# Mutating a minibinder against S-adenosylmethionine decarboxylase

The surface covered by this binder is a stretch of β-strands and adjoining loops on S-adenosylmethionine decarboxylase from Pseudomonadota. It presents aromatic and aliphatic side chains alongside polar and charged ones. The binder is a helical protein of 74 residues. All structures and outcomes here are computed predictions, and none has been measured experimentally.

Target sequence: MKNLAPEVFRQRLLIEGKYEIEVHVETVHQFFDALLSGLEANAAGDAIVNSSIGQGKPENQGIEAFIPLIESGVALYTWELSGFISLIIYTCKAFDENKALKIVEEFFQLSQMEFKSF

Starting binder: GSSSSFLSKLSKEEQRRYVRAAAALMKAEAYAEDDEEMAEFLRKFAFENYEEMSEEAKEFFRRHSGPASFFFRN

Backbone model:
Amino acid sequence: MKNLAPEVFRQRLLIEGKYEIEVHVETVHQFFDALLSGLEANAAGDAIVNSSIGQGKPENQGIEAFIPLIESGVALYTWELSGFISLIIYTCKAFDENKALKIVEEFFQLSQMEFKSF
Amino acid sequence: GSSSSFLSKLSKEEQRRYVRAAAALMKAEAYAEDDEEMAEFLRKFAFENYEEMSEEAKEFFRRHSGPASFFFRN
Repeated sequence: MKNLAPEVFRQRLLIEGKYEIEVHVETVHQFFDALLSGLEANAAGDAIVNSSIGQGKPENQGIEAFIPLIESGVALYTWELSGFISLIIYTCKAFDENKALKIVEEFFQLSQMEFKSF
Repeated sequence: GSSSSFLSKLSKEEQRRYVRAAAALMKAEAYAEDDEEMAEFLRKFAFENYEEMSEEAKEFFRRHSGPASFFFRN
């Protein structure tokens, strides 16, 4: 894919993993606070954090969440029954990717973690 | 206090549309070099959710969702 705007800085990190804790709406709010504090980033607005019944399919139940940053954001999904989390940190400001990985791994007590910087 | 509570005041359905559009658009970029078919699926899914938002929410999305300015031009 062509870089349609090479003059626009973007740093993007996809993180997926298997978590060991219980995750509820308040858990995700606390995570966003910890992540943004650790990365010295500021929210551009309130987070959206909602439970999803997965259209009646128990395997799709979990959390759908997003917190806006300046022209960027963090999106997060969980699948409650599989203990699976998938999130993307997408920023217009540089952040320490190793620090982000450590925060996510420790906060959710991930037993498995994969990531892709892109 | 900030006047930045716009997203939390959206209906639950519109919040879900917003999150799905933003997440899919960001994930599409992760697949663009490795799996263009998946990337195109995610862009289409993002656009379908974006189209269902109010014009006010669409405007906020275009300003604050990173890649939206490149894919959802007026």

The binder's second helix lies across target I48, F66, Y77, I88 and Y90, while its first helix meets target D46 and P68. Every mutation is in the binder. Each mutant is built on and compared with the reference, meaning the best design so far.

## 1. What does S4K do in the first helix?

Result: S4K leaves predicted binding about the same, and the starting design remains the reference. Binder S4 hydrogen-bonds to target D46 through the backbones of both residues. Lysine keeps that bond, which needs no particular side chain, and adds contact with target G45 to no evident benefit.

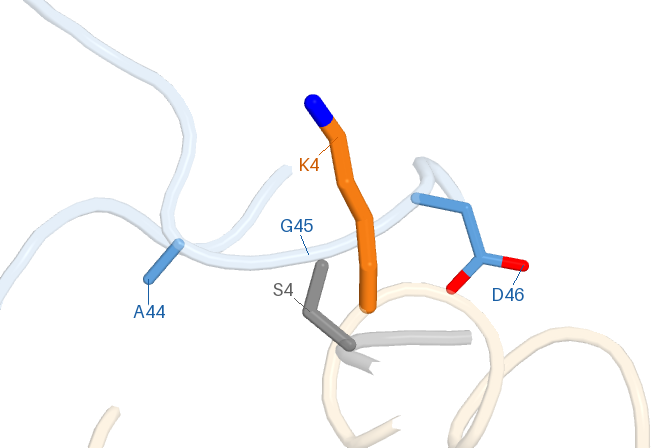
S4K beside target A44, G45 and D46, with the old side chain in gray, the new one in orange and target residues in blue. These views use one predicted model apiece and draw its polar contacts as dashes; the discussion ignores those that don't recur across predictions.

## 2. How does K27Y in the second helix fare?

Result: K27Y is predicted to boost binding greatly and becomes the reference. Lysine hydrogen-bonds to target S86 and rests against I88. Tyrosine retains both interactions, reaches target Y77 and adds a hydrogen bond to the S86 backbone. A broad ring with a polar tip probably suits this mixed patch better than a flexible, charged chain.

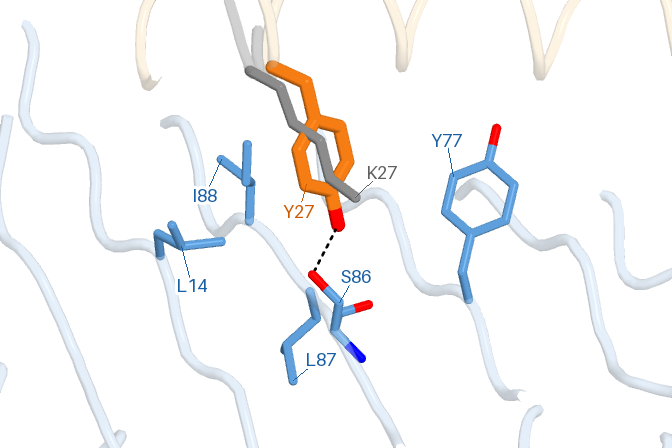
K27Y among target L14, Y77, S86, L87 and I88.

## 3. What happens with Y27T?

Result: Y27T is strongly disfavored by the calculation, so tyrosine stays. Threonine only grazes target I88, giving up the packing against Y77 and the hydrogen bonds to S86. New contacts by binder M26, P67 and A68 do not compensate. A hydroxyl on so short a side chain apparently cannot replace the reach and surface of the ring.

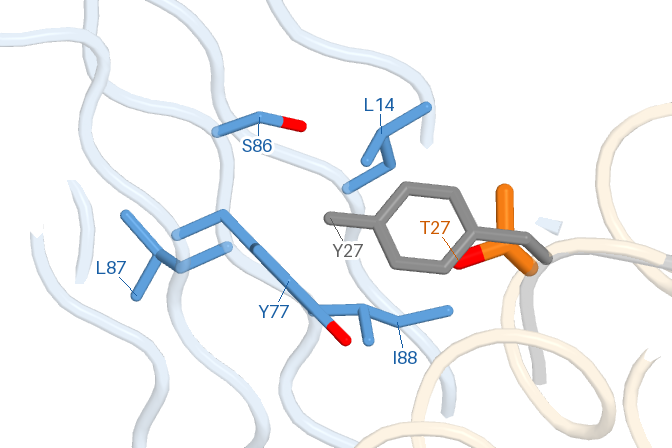
Y27T with target L14, Y77, S86, L87 and I88.

## 4. Does the loop mutation S65D matter?

Result: S65D ranks about level with the reference and is not kept. Serine skims target F66, and aspartate extends that faint contact to target E71 and S72. Its neighbors gain interactions, including a backbone hydrogen bond from binder G66 to target E71, but extra contacts need not mean a better design.

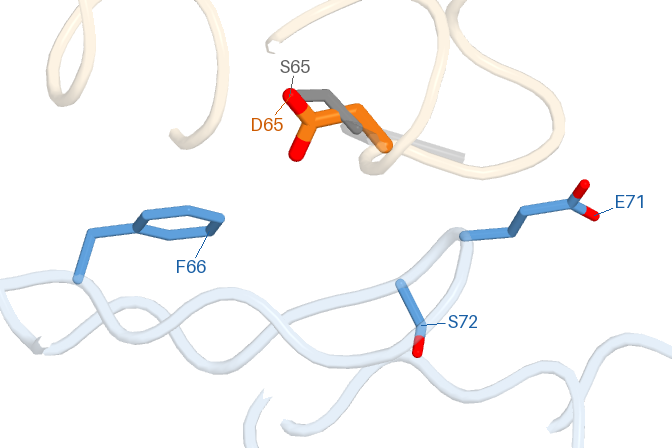
S65D near target F66, E71 and S72.

## 5. What is the effect of V19L?

Result: V19L is expected to leave affinity essentially unchanged, and valine stays. In the second helix, both side chains lie against target I48, E64, A65 and F66. The larger leucine seems to be accommodated without finding new partners, while binder K12 loses its hydrogen bond to target N50.

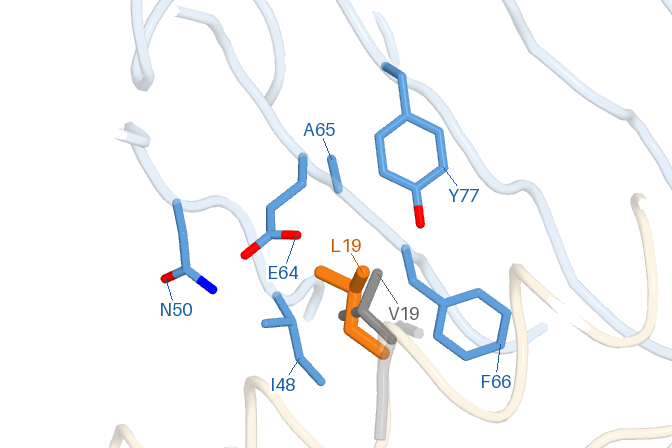
V19L with target I48, N50, E64, A65, F66 and Y77.

## 6. How does the first helix respond to L7Y?

Result: L7Y is predicted to diminish binding and is dropped. Tyrosine keeps leucine's contacts with target I48 and P68 and adds G45. However, binder S4 and S8 lose their hydrogen bonds to target D46, as does binder K12 to target N50. The bulkier ring may nudge the helix away from its polar partners.

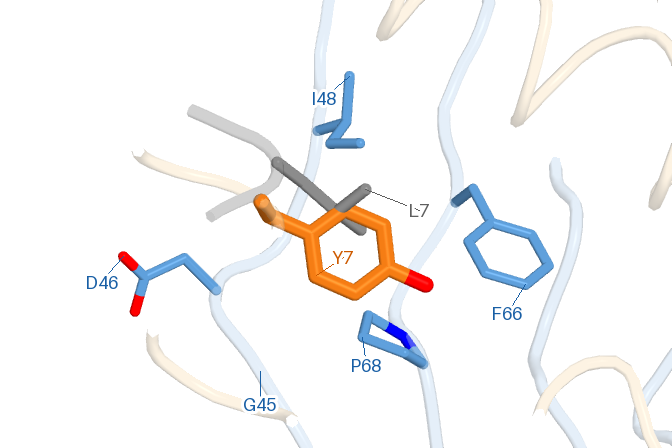
L7Y beside target G45, D46, I48, F66 and P68.

## 7. What does the pair Y18F/E29A do?

Result: The calculation is about indifferent to Y18F/E29A, and neither mutation is kept. Phenylalanine covers target I48 and F66 as tyrosine does, suggesting that the hydroxyl is dispensable. Alanine at 29 still touches target F118 but loses the salt bridge to R12 and the hydrogen bond and packing with Y90. Those interactions may add little overall, or their loss may be offset, for instance by new packing from binder F60 and H64.

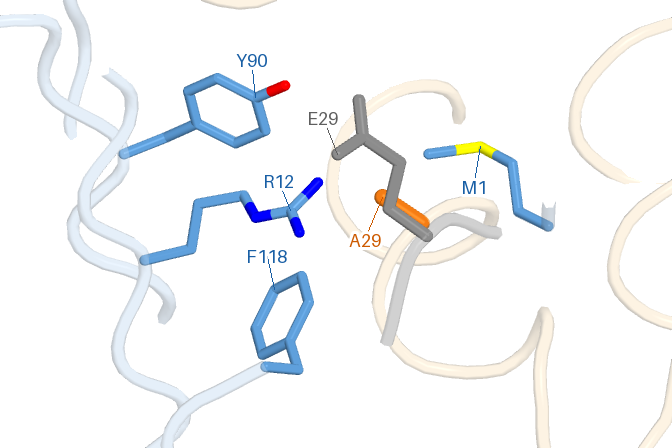
E29A with target M1, R12, Y90 and F118.

## 8. How does V19T/F60Y compare?

Result: V19T/F60Y ranks higher and is carried forward as the reference. Threonine, shaped like valine but polar, stays against target E64, A65 and F66 and leaves I48. In the fourth helix, F60 has no lasting target contact, whereas Y60 brushes target A44, G45 and P68.

Elsewhere, binder R16 gains packing and a salt bridge with target E64, and binder L7 shifts from target I48 to F66. A hydroxyl may suit the neighborhood of E64 better than a methyl group, but the mutations arrive together and neither can be credited alone.

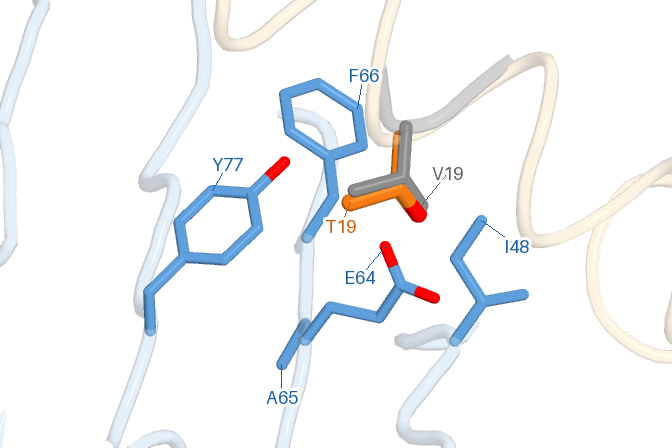
V19T with target I48, E64, A65, F66 and Y77.

## 9. What follows from S8D/F70R?

Result: S8D/F70R is expected to reduce affinity sharply, and the reference stands. Binder S8 hydrogen-bonds to target D46, whereas aspartate sets one negative charge beside another. The bonds from binder S4 to target D46 and binder Q15 to target N50 also disappear. In the fifth helix, F70 has no persistent contact in this reference, and arginine only skims target L4. Repulsion at position 8 is the likelier cause, although it is not tested alone.

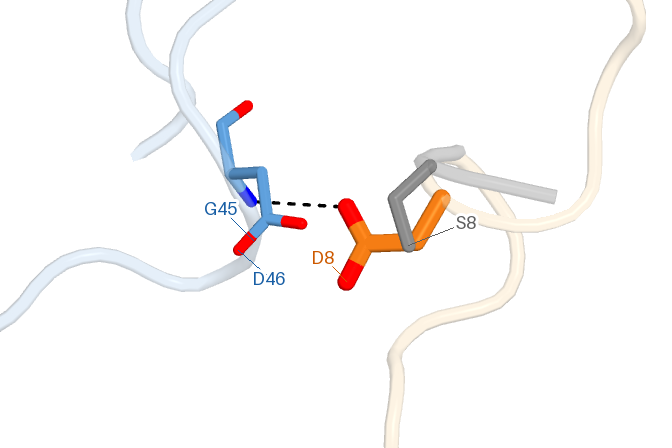
S8D near target G45 and D46, with the old binder overlaid on the new pose.

## 10. What does A22E do in the second helix?

Result: A22E is favored by the calculation and joins the reference. Both alanine and glutamate lie against target F66, and no new salt bridge or hydrogen bond appears. Glutamate's methylene groups could offer the ring more surface, but the contacts do not explain the gain.

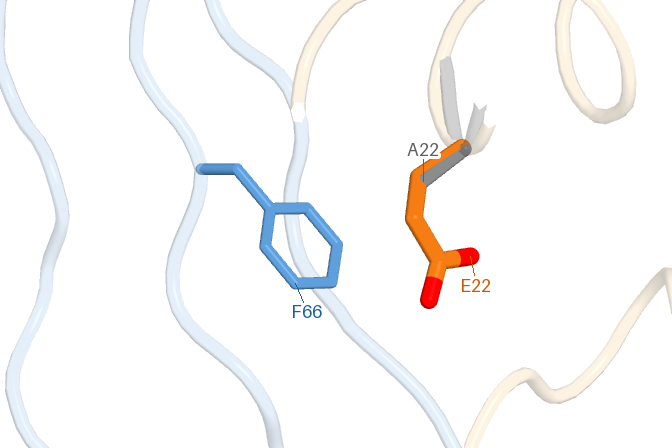
A22E beside target F66.

## 11. Does E14Q change the prediction?

Result: E14Q makes no appreciable difference to the ranking and is set aside. Neither side chain holds a contact with the target from this second-helix position, which may be why removing the charge matters so little. Binder T19 loses its packing against target E64 without apparent cost.

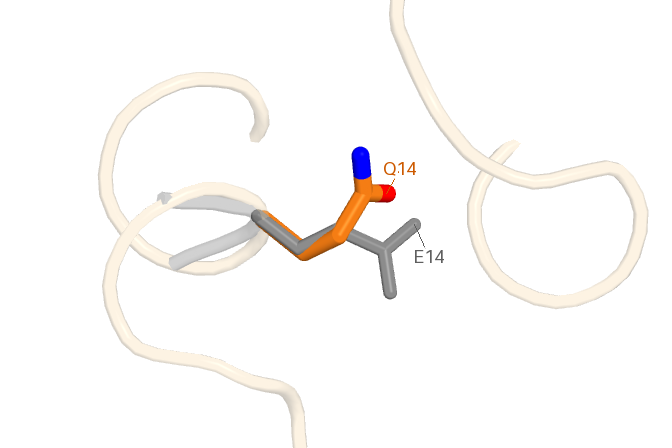
E14Q, with no target residue close enough to be drawn.

## 12. How does D34E fare?

Result: Predicted binding holds steady with D34E, so aspartate stays. Late in the second helix, either acid forms a salt bridge with target K116. The flexible lysine can presumably meet a carboxylate at either length.

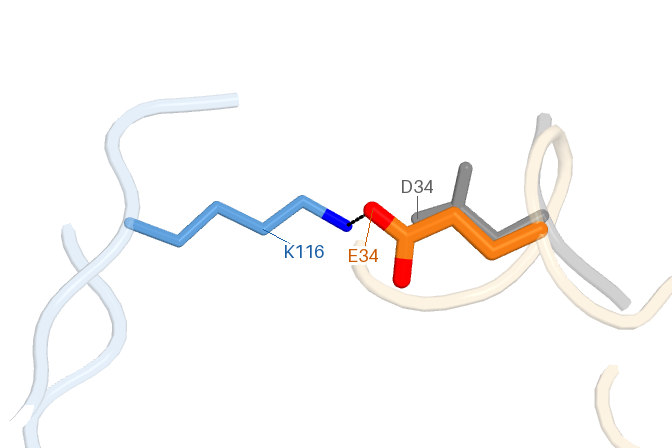
D34E beside target K116.

## 13. What is the effect of T19V/E33D?

Result: T19V/E33D ranks lower and is discarded. Valine regains target I48 but loses A65. Binder E33 rests against target M1 and hydrogen-bonds to the backbone of M1 and K2, while the shorter aspartate hardly reaches M1. Hydrogen bonds from binder Q15 to target N50 and binder R16 to target S51 also vanish. The outcome fits a preference for threonine at 19, a need for length at 33, or both.

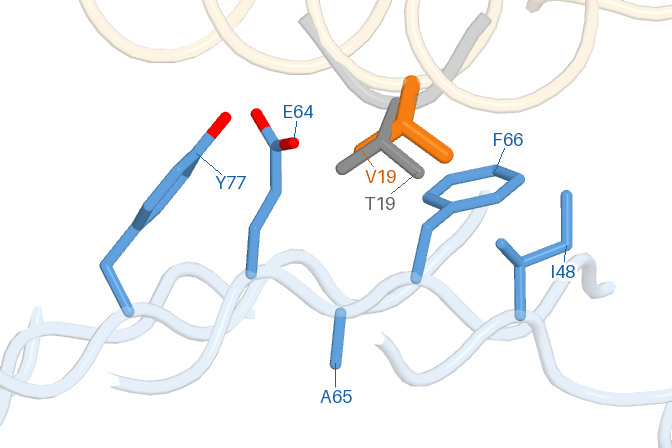
T19V with target I48, E64, A65, F66 and Y77.

## 14. What happens with S5D?

Result: S5D is neither favored nor disfavored by the calculation and is not retained. This first-helix position makes only glancing contact with target D46, as serine or aspartate. Unlike position 8, it has no hydrogen bond to lose and probably leaves room for the charges to stay apart.

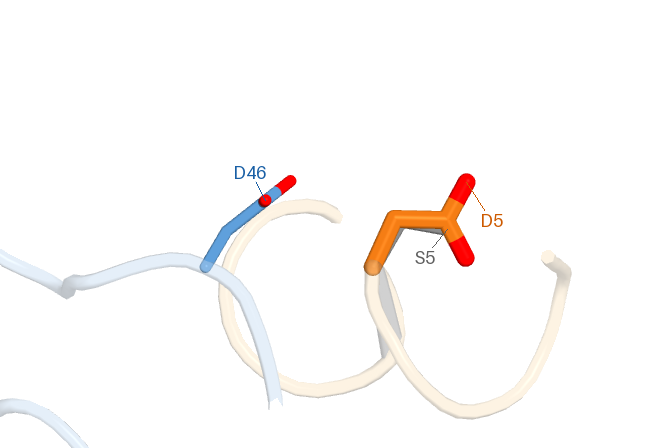
S5D near target D46.

## 15. How does the design respond to R16G?

Result: R16G ranks about the same, and arginine remains in the reference. Binder R16 lies against target N50 and E64, forms a salt bridge with E64 and hydrogen-bonds to the S51 backbone. Glycine keeps only a trace of contact with E64, and binder Y18 loses target I48. The contacts do not explain this tolerance, though exposed polar interactions often yield little because water competes for them.

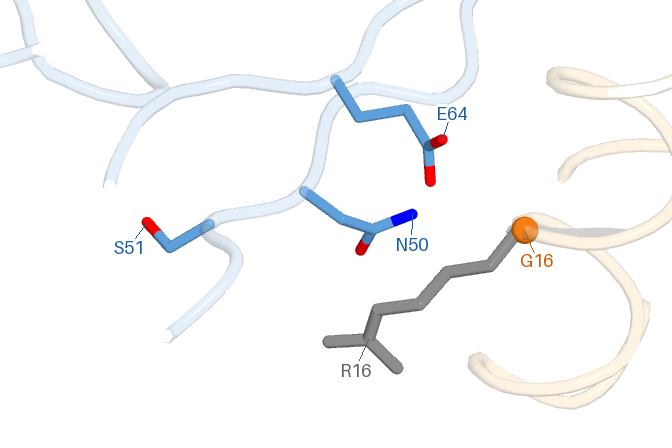
R16G with target N50, S51 and E64.

## 16. What does Q15L do?

Result: Q15L is predicted to diminish binding greatly, so glutamine stays. Leucine preserves packing against target I48 but cannot make glutamine's hydrogen bond to N50. In the first helix, binder S4 and S8 lose their bonds to target D46, and binder L7 leaves target F66. Gains by binder R20 and Y27 do not make up for this. Glutamine's amide may help position this whole end of the binder.

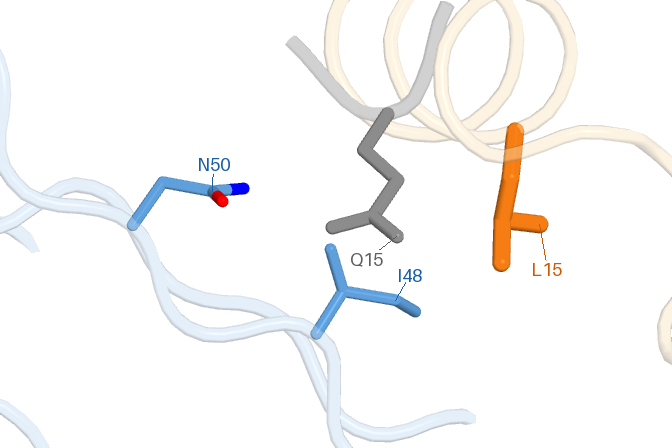
Q15L beside target I48 and N50.

## 17. How does Y18F/Y27L compare?

Result: Y18F/Y27L ranks far lower and is not carried forward. In the reference, binder Y18 covers target I48 and F66, while binder Y27 meets target L14, Y77 and I88 and hydrogen-bonds to S86. The mutant cannot be placed reliably on the target, so its contacts are unknown. Because Y18F is tolerated in mutant 7, suspicion falls on leucine at 27, which has neither a ring nor a polar group, but the pair does not prove it.

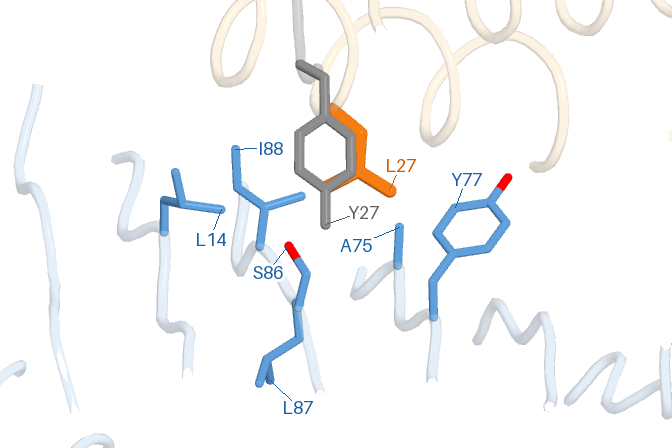
Y27L with target L14, A75, Y77, S86, L87 and I88.

## 18. What follows from Y27W?

Result: Y27W is expected to give about the same affinity, and tyrosine is retained. Tryptophan keeps contact with target L14, Y77 and I88 and spreads onto A75, S86 and L87. It still hydrogen-bonds to target S86, although the bond to that residue's backbone is gone. Either large aromatic side chain with a polar group appears to suit this patch.

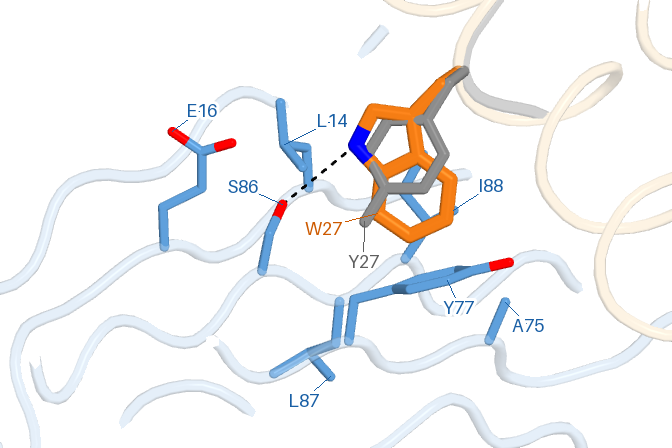
Y27W among target L14, E16, A75, Y77, S86, L87 and I88.

## The final design

The best design overall is mutant 10, which carries V19T/A22E/K27Y/F60Y relative to the start. It ranks far higher than the starting binder, and its interface is predicted with confidence.

Final binder: GSSSSFLSKLSKEEQRRYTRAEAALMYAEAYAEDDEEMAEFLRKFAFENYEEMSEEAKEYFRRHSGPASFFFRN

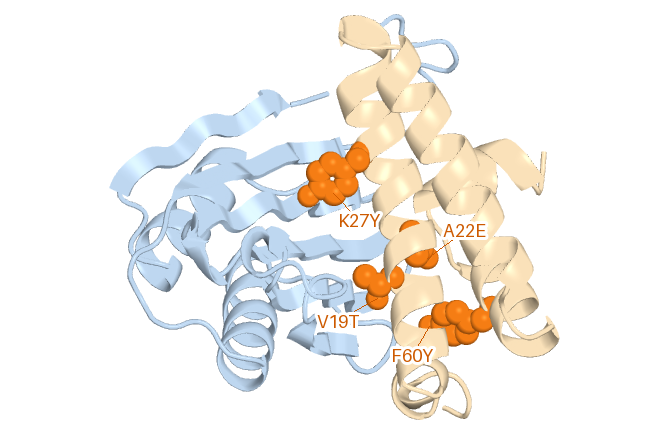
The whole final complex, with the target in pale blue, the binder in pale orange and side chains that differ from the start as orange spheres.

## What this target wants from a binder

The predictions most clearly favor a large aromatic side chain capable of hydrogen bonding at binder position 27, facing target Y77, S86 and I88. Tyrosine and tryptophan serve about equally. They also favor glutamine at 15, bonded to target N50, and a first helix seated against target D46, with leucine at 7 and probably serine at 8.

Glutamate is favored over alanine at binder position 22, beside target F66, for reasons that remain unclear. T19 and Y60 are favored as a pair, and glutamate's length may matter at 33. Binder Y18 and M26 supply hydrophobic packing in the model, although no mutant removes the ring at 18 or alters 26. The salt bridges from binder R16 and E29 appear less important, and positions 4, 5, 14, 34 and 65 tolerate the mutations tried.

The predictions argue against lysine, threonine and probably leucine at binder position 27, a bulky ring at 7, and a nonpolar replacement for the amide at 15. An acid at 8, directly against target D46, is probably also best avoided.